A phenylalanine at the start of a helix is the landmark of this site on 4a-hydroxytetrahydrobiopterin dehydratase from Malassezia. Beside it runs a strand that pairs with one from an 89-residue minibinder.

Target: MLLRLRSGWTLAPQPPADDRVQDTLPDALHKVYRFKNFRTAAAFVQQIGNESETQKHHPAILLEWGSVAVWWWSHALEGLHENDYIMAARTDKLAEHAEGYTP

Starting binder: GYYYFVLRLPFDAEDIEPIIVIVEDPDGDPPKPSLEPNPEIYFDPDDGRYYYEIVLRYDDDFDIDDPDFNPRIFIWWGNFGADDLDDNQ

Predicted starting complex, target first:
């Protein structure tokens, strides 16, 4: 499954709901997208939000200046599901057409 | 004067759990943005969606594109139960 994604995807622990819990968490699909500045990164986040709502599957996102980190996982399962890989690929497609994306 | 940055995140009305947004400043103590009180939820009749609107307010001499200013904005859609099974389930 991971081999079918564009470069940059890794298996990484899910982000904690708060900072006090840093014990081992189940894996998620994780990638960091680079952007020209904060405004273009933020616009990409809104595109992910629109796609996630359409597909009824939502990620965790870290938005920073020039950077969007994304985590996809399935809460109801102890591991990853095919939909997580589908959403990872959809996220890559959004990035390819996003203004300011610097792969 | 103030500079306003607005981030709008859609959600389904039937997914009533809040979107969790955390704003942090990982690079020390620059002027922190203020969130407007009680992030607004509004309905857009043109697309039939509800939106969670986050407004970050900065002083007007602030350059949001300055790489030395780096707010960290963590976003979780809180309705994981409905989304975690499968978009086809």
């Amino acid at each position: 499954m991971l081999l079918r994604l564009r470069s940059g995807w890794t298996l990484a622990p899910q982000p904690p709901a708060d900072d006090r819990v840093q014990d081992t968490l189940p894996d998620a699909l994780h990638k960091v997208y680079r952007f020209k500045n904060f405004r273009t990164a933020a616009a990409f986040v809104q595109q992910i939000g629109n796609e996630s709502e359409t597909q009824k599957h939502h990620p965790a996102i870290l938005l920073e200046w020039g950077s969007v980190a994304v985590w996809w996982w399935s809460h109801a399962l102890e591991g990853l599901h095919e939909n997580d890989y589908i959403m990872a690929a959809r996220t890559d497609k959004l990035a390819e057409h996003a203004e300011g994306y610097t792969p | 004067g103030y500079y306003y940055f607005v981030l709008r995140l859609p959600f389904d009305a039937e997914d009533i759990e809040p979107i969790i947004v955390i704003v942090e400043d990982p690079d020390g103590d620059p002027p922190k943005p203020s969130l407007e009180p009680n992030p607004e939820i509004y309905f857009d009749p043109d697309d039939g969606r509800y939106y969670y609107e986050i407004v970050l307010r900065y002083d007007d001499d602030f350059d949001i594109d300055d790489p030395d200013f780096n707010p960290r904005i963590f976003i979780w859609w809180g309705n994981f139960g409905a989304d975690d099974l499968d978009d086809n389930q």

All structures and binding effects here are computed estimates, untested by experiment. Each design makes replacements in the parent, the best binder so far, and is compared with it.

With isoleucine 73 to glutamine and aspartate 87 to phenylalanine, the binder is predicted to bind far more loosely. Ile73 packs against target Leu63 and pairs with its backbone, while Asp87 only grazes the target. The variant has no reliable pose. A polar side chain may suit the paired strand poorly, but neither replacement is isolated.

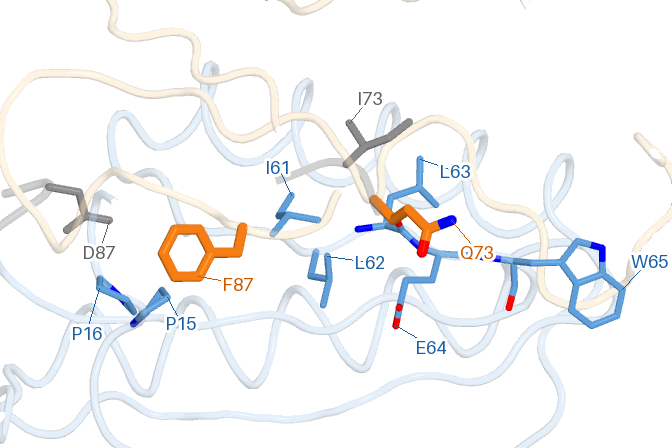
Isoleucine 73 to glutamine and aspartate 87 to phenylalanine, on the parent's pose near target Ile61 to Trp65, with old side chains gray, new ones orange and target residues blue. The close-ups each come from a single predicted structure, whose polar contacts are dashed; the text goes by what most predictions agree on, which may be fewer bonds.

For aspartate 83 to tyrosine and aspartate 84 to phenylalanine, the predicted effect on binding is about null. The aspartates hydrogen-bond to target His58 and to the backbone of His75 and Ala76, whereas neither ring finds a lasting contact. Those loop bonds seem dispensable, and the parent stays.

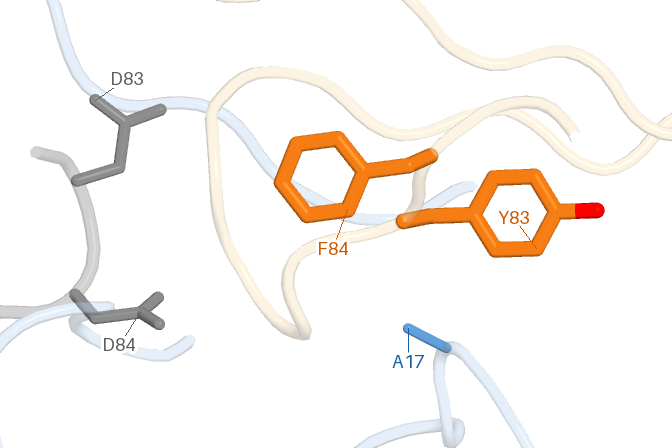
Aspartate 83 to tyrosine and aspartate 84 to phenylalanine near target Ala17, with the old binder laid onto the new pose.

My read on asparagine 70 to alanine, isoleucine 73 to valine and tryptophan 76 to tyrosine is a predicted gain in affinity. Ala70 trades a hydrogen bond to the backbone of target Trp65 for packing against Phe38 and Trp65. Val73 keeps the strand pairing. Tyr76 leaves target Pro15, stays on Ala60 and hydrogen-bonds to Ala17's backbone. Binder Asp65 also gains bonds to the backbone of target Phe38 and Arg39. Smaller side chains may allow closer seating, though the credit is shared. This becomes the parent.

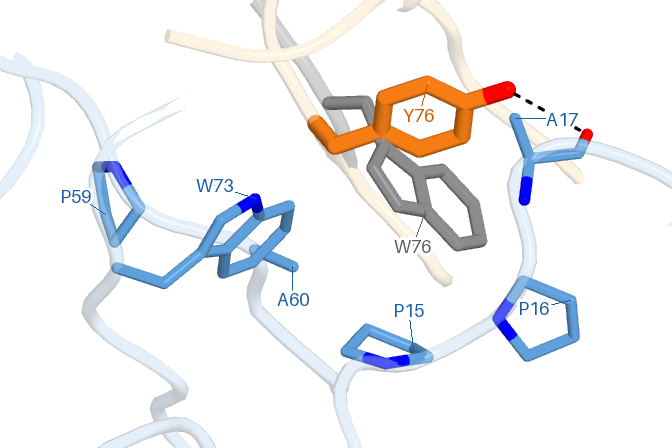
Tryptophan 76 to tyrosine, with target Pro15, Ala17, Ala60 and Trp73.

Once phenylalanine 5 to leucine and aspartate 65 to leucine are adopted, modeled binding is much weaker. Leu5 still touches target Phe38 but not Ala42. Leu65 loses the salt bridge to target Arg39 and the bonds to the Phe38 and Arg39 backbone. A carboxylate suits the exposed amides at a helix start, and leucine cannot stand in for it.

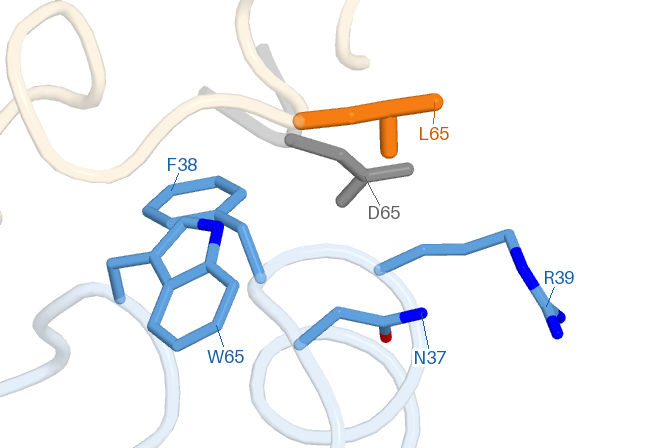
Aspartate 65 to leucine, with target Asn37, Phe38, Arg39 and Trp65.

The computed effect of proline 71 to glutamine on binding is unfavorable. Pro71 rests on target Phe38, which glutamine only brushes, and binder Asp65 loses its bonds to the helix backbone. The proline probably both covers the aromatic ring and holds the loop in shape.

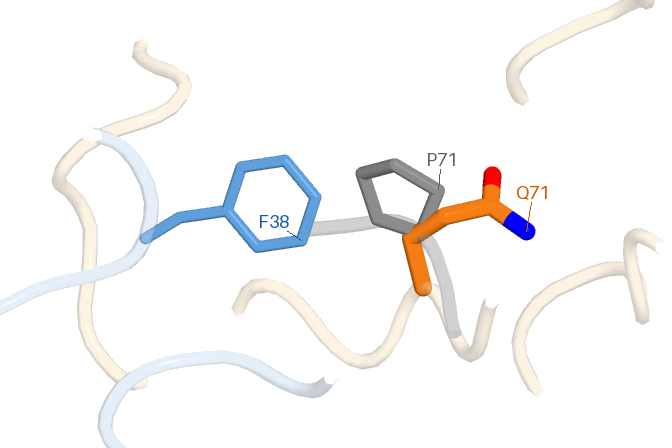
Proline 71 to glutamine, with target Phe38.

I read tyrosine 3 to arginine with aspartate 86 to tyrosine as a predicted gain in affinity. Position 3 gives up its hydrogen bond to target Arg39, and neither new residue holds a contact. The pose shifts and binder Arg72 regains packing on target Leu62, but the contacts do not really explain the gain. Both replacements carry forward.

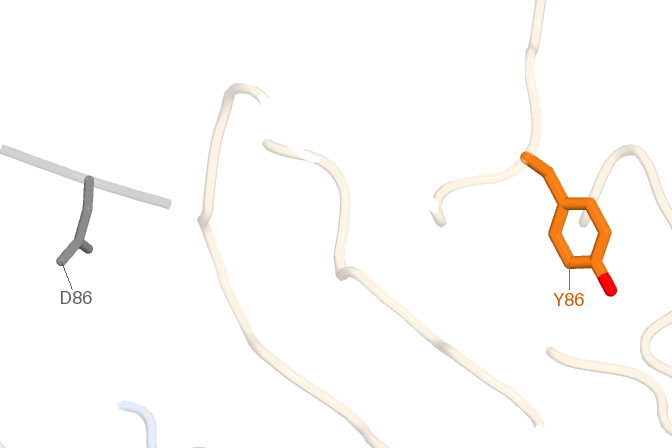
Aspartate 86 to tyrosine, with the old binder laid onto the new pose and no target residue close enough to draw.

With leucine 7 to isoleucine, arginine 8 to proline and isoleucine 64 to phenylalanine, the binder is expected to bind more loosely. Ile7 adds packing on target Ala42, but Pro8 lacks the backbone bond to Gln46. Phe64 keeps target Phe38 and loses Arg39, and binder Asp65 slips off the helix backbone. These losses may outweigh the new packing.

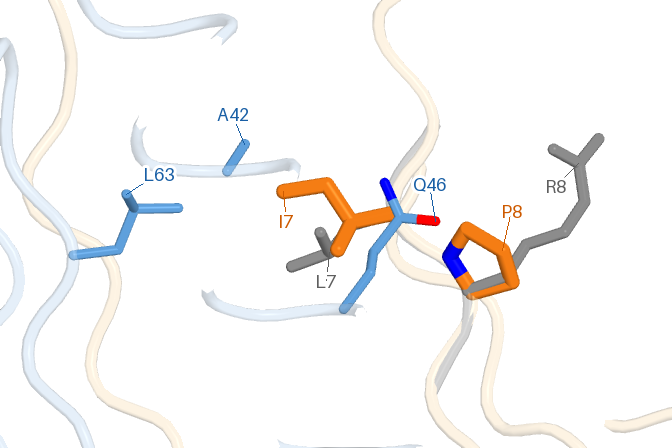
Leucine 7 to isoleucine and arginine 8 to proline, with target Ala42, Gln46 and Leu63.

Phenylalanine 11 to tyrosine has essentially no predicted effect on binding. The phenylalanine only skims target Glu53 and the tyrosine makes no lasting contact, so the added hydroxyl seems to have nothing to do. The parent stays.

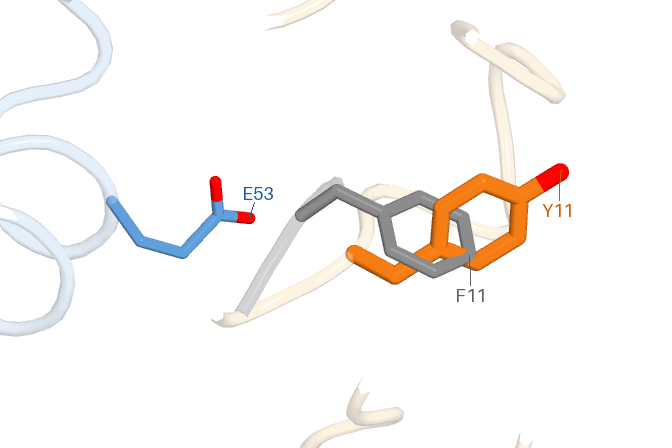
Phenylalanine 11 to tyrosine, with target Glu53.

My read on aspartate 12 to phenylalanine, isoleucine 64 to valine and arginine 72 to glutamate is a large predicted loss in affinity. Phe12 packs on target Glu53 and Lys56 but forfeits the salt bridge to Lys56. Val64 keeps the isoleucine's partners. Glu72 leaves target Leu62 and turns a salt bridge with Glu64 into a meeting of like charges, a plausible source of the loss.

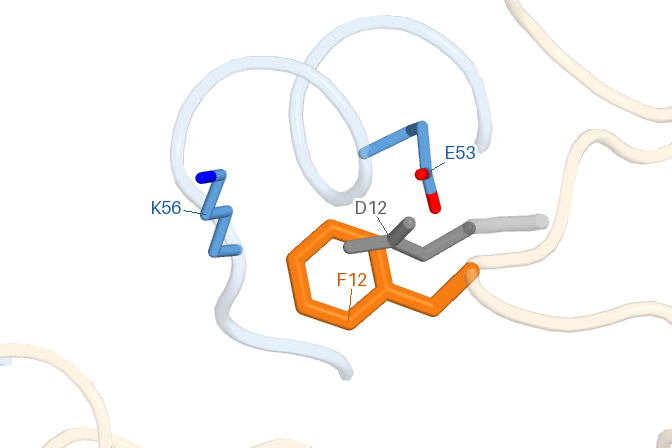
Aspartate 12 to phenylalanine, with target Glu53 and Lys56.

Once leucine 9 to valine, isoleucine 64 to tyrosine and tryptophan 77 to tyrosine are adopted, predicted binding is far looser. Position 9 stays marginal. Tyr64 loses target Arg39, and binder Asp65 loses its helix backbone bonds. Trp77 spans target Gly49, His58, Pro59 and Ile61, whereas tyrosine reaches only His58 and Pro59. A single ring is probably too small for the space that glycine leaves open.

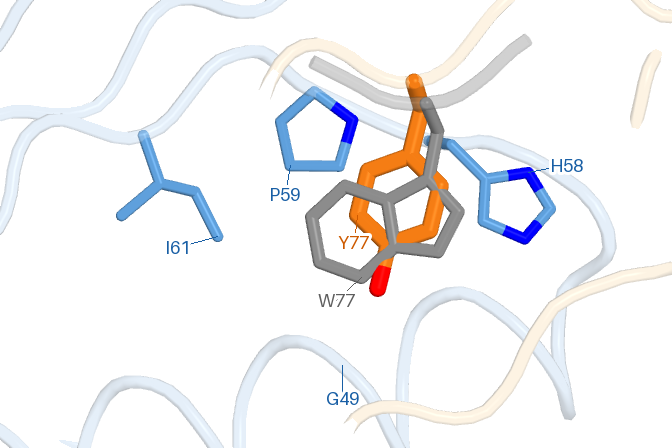
Tryptophan 77 to tyrosine, with target Gly49, His58, Pro59 and Ile61.

For arginine 8 to proline, isoleucine 64 to phenylalanine and asparagine 79 to proline, the modeled effect on binding is unfavorable. This time Pro8 keeps the backbone bond to target Gln46, and Pro79 just grazes His75. Phe64 again loses target Arg39, while binder Asp65 drops its bond to the Phe38 backbone. A ring at 64 may unsettle its neighbor.

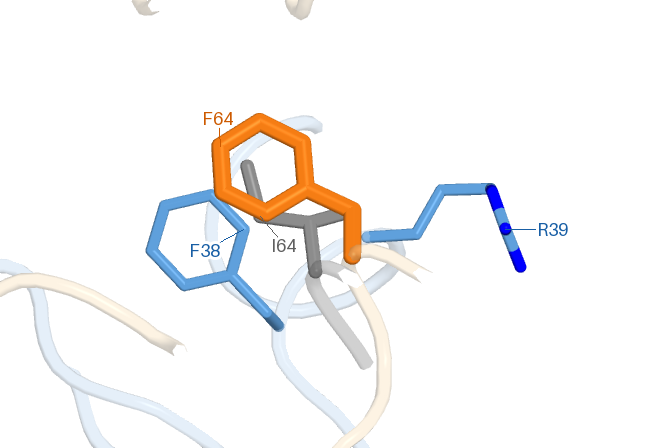
Isoleucine 64 to phenylalanine, with target Phe38 and Arg39.

I read alanine 70 to methionine with tryptophan 77 to phenylalanine as a steep predicted drop in affinity. Met70 loses the packing on target Phe38 and Trp65, perhaps because it is too long to tuck in. Phe77, like tyrosine before it, misses target Gly49 and Ile61. Either could be responsible.

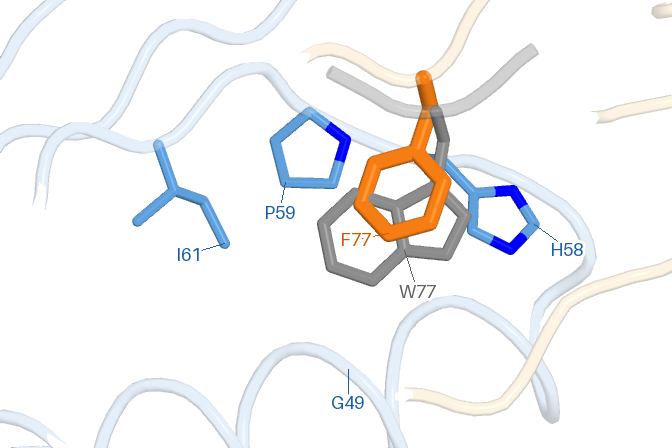
Tryptophan 77 to phenylalanine, with target Gly49, His58, Pro59 and Ile61.

With proline 10 to histidine, valine 73 to threonine and tyrosine 76 to phenylalanine, the binder is predicted to bind much more weakly. In the parent, Pro10 lies against target Gly49, Asn50 and Glu53, Val73 against Leu63, and Tyr76 against Ala17, Ala60, Trp73 and His75. No dependable pose remains to apportion blame, though this is again a polar residue at 73.

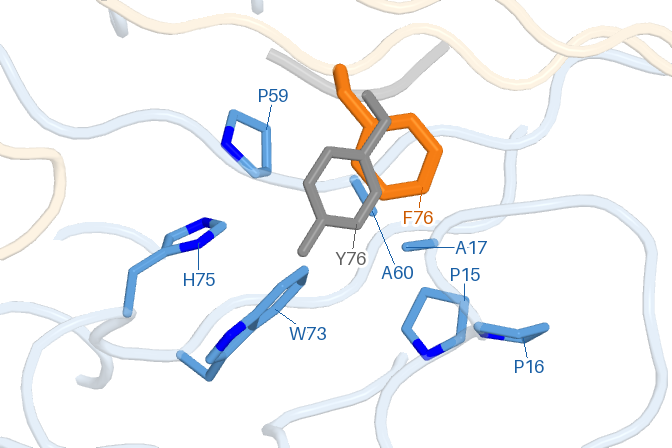
Tyrosine 76 to phenylalanine, with target Ala17, Ala60, Trp73 and His75.

The computed effect of tyrosine 58 to phenylalanine and arginine 72 to tryptophan is strongly unfavorable. Position 58 loses only a glancing touch on target Arg39. Trp72 still packs on target Leu62 and Glu64 but cannot form the salt bridge, and binder Asp65 loses its helix backbone bonds. Packing alone seems a poor substitute for the charge.

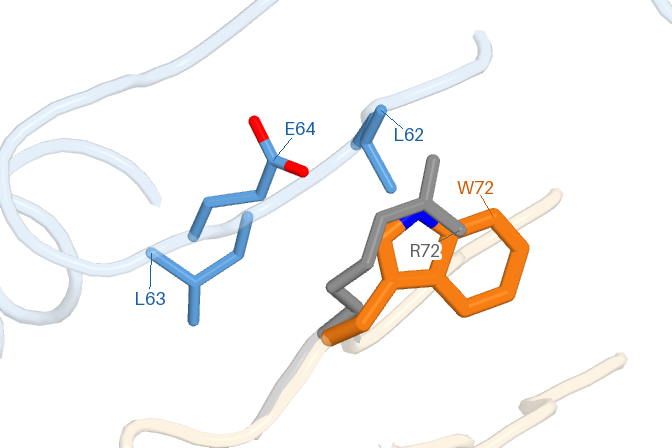
Arginine 72 to tryptophan, with target Leu62, Leu63 and Glu64.

My read on arginine 49 to valine, isoleucine 64 to leucine and arginine 72 to leucine is a predicted loss in affinity. Arg49 hydrogen-bonds to target Thr54 and the Asn50 backbone, and valine reaches neither. Leu64 loses target Arg39, while Leu72 loses Leu62 and the Glu64 salt bridge. Each removes something, so the cause is unresolved.

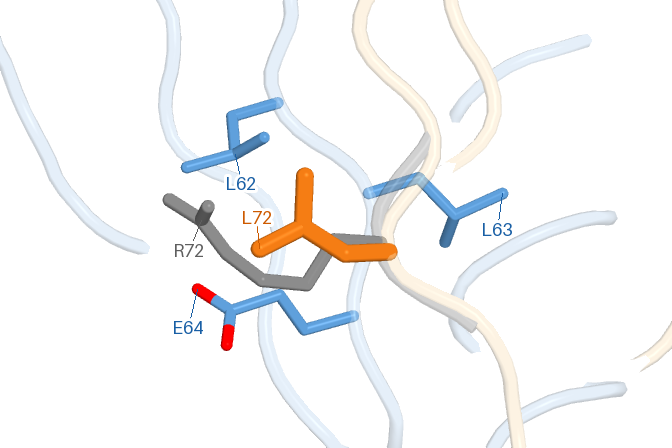
Arginine 72 to leucine, with target Leu62, Leu63 and Glu64.

Once leucine 7 to isoleucine is adopted alone, the binder is predicted to bind more tightly. Leucine's packing on target Gln46 gives way to light touches on Phe38, Gln46 and Leu63, and binder Leu56 now meets target Phe38. A beta-branched residue may settle the strand and help its neighbors fit. This becomes the parent, and suggests that the earlier loss with Ile7 comes from the accompanying replacements.

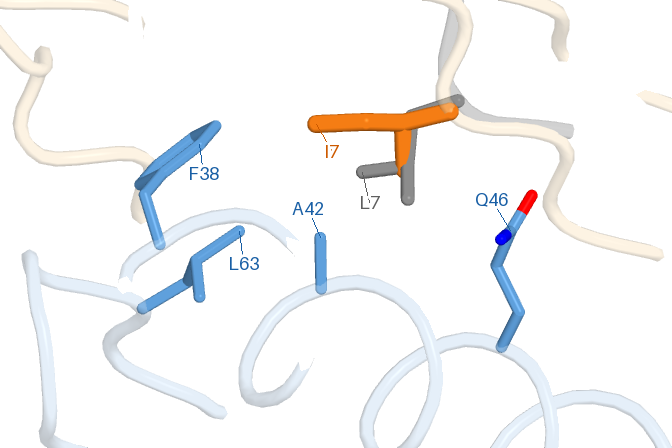
Leucine 7 to isoleucine, with target Phe38, Ala42, Gln46 and Leu63.

For arginine 8 to methionine, leucine 56 to isoleucine and isoleucine 64 to threonine, the predicted effect on binding is very unfavorable. Met8 keeps the backbone bond to target Gln46, and Ile56 stays on Phe38. Thr64 loses target Arg39, and binder Asp65 again leaves the helix backbone, which points tentatively to position 64.

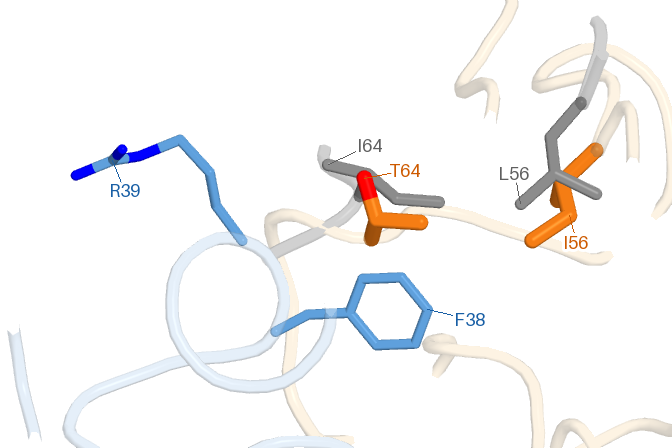
Isoleucine 64 to threonine and leucine 56 to isoleucine, with target Phe38 and Arg39.

I read arginine 49 to lysine with leucine 56 to lysine as a large predicted loss in affinity. The pose shifts. Lys49 keeps the charge but none of the contacts with target Asn50, Glu53 and Thr54, perhaps for lack of arginine's branched hydrogen-bonding tip. Binder Lys56 abandons target Phe38, a poor partner for a residue that prefers water.

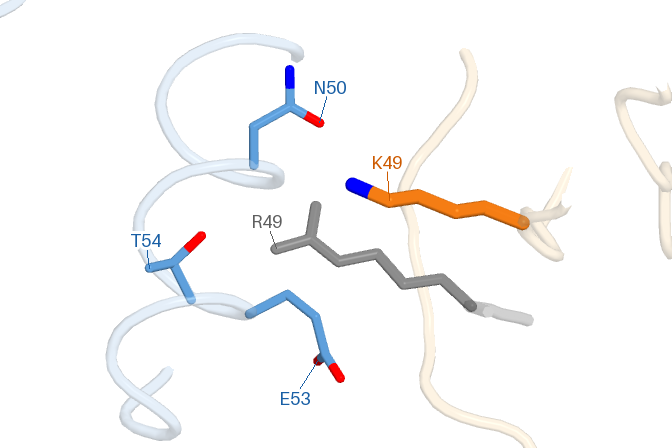
Arginine 49 to lysine, with target Asn50, Glu53 and Thr54.

With phenylalanine 43 to tyrosine, tyrosine 86 to proline and aspartate 87 to valine, the binder is expected to bind about as before. Position 43 stays clear of the target, 86 loses a faint touch on target Leu77, and 87 gains one on Asn83. All seem peripheral, and the parent stays.

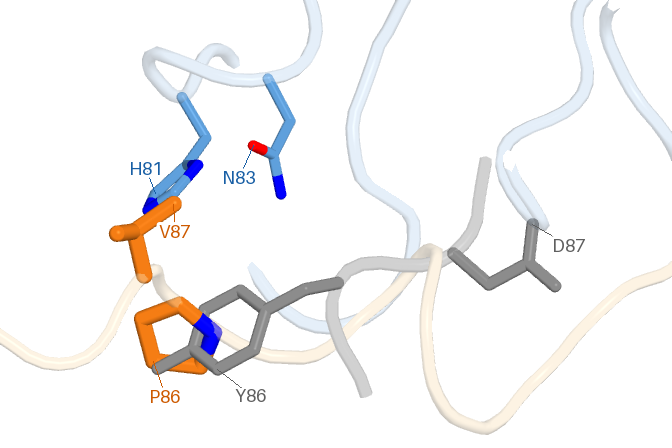
Tyrosine 86 to proline and aspartate 87 to valine near target His81 and Asn83, with the old binder laid onto the new pose.

The best design carries Arg3, Ile7, Ala70, Val73, Tyr76 and Tyr86. It is predicted to bind far better than the starting binder, and its interface is modeled with confidence.

Final binder: GYRYFVIRLPFDAEDIEPIIVIVEDPDGDPPKPSLEPNPEIYFDPDDGRYYYEIVLRYDDDFDIDDPDFAPRVFIYWGNFGADDLYDNQ

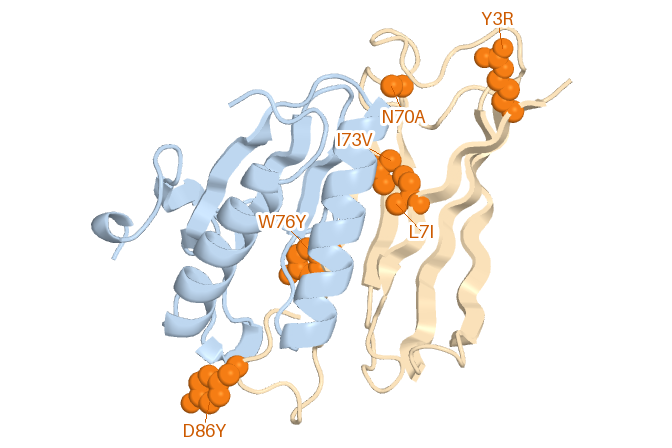
The final complex, with the target pale blue, the binder pale orange and side chains that differ from the start as orange spheres.

The predictions favor a binder that pairs its backbone with target Ile61 and Leu63 through nonpolar Ile75 and Val73, and surrounds target Phe38 with Phe5, Leu56, Ile64, a small Ala70 and Pro71. They favor isoleucine at 7, tyrosine at 76, proline at 10 against the helix, and a full-sized tryptophan at 77 reaching target Gly49 and Ile61. The preferred polar anchors are Asp65 at the helix start by target Arg39, Arg72 opposite target Glu64, and Arg49 reaching target Asn50 and Thr54.

They disfavor polar residues at 56, 71 or 73, single rings at 77, departures from isoleucine at 64 and loss of those anchors, although most of this evidence comes from combined replacements. Binder positions 11, 43, 83, 84 and 87 appear comparatively tolerant.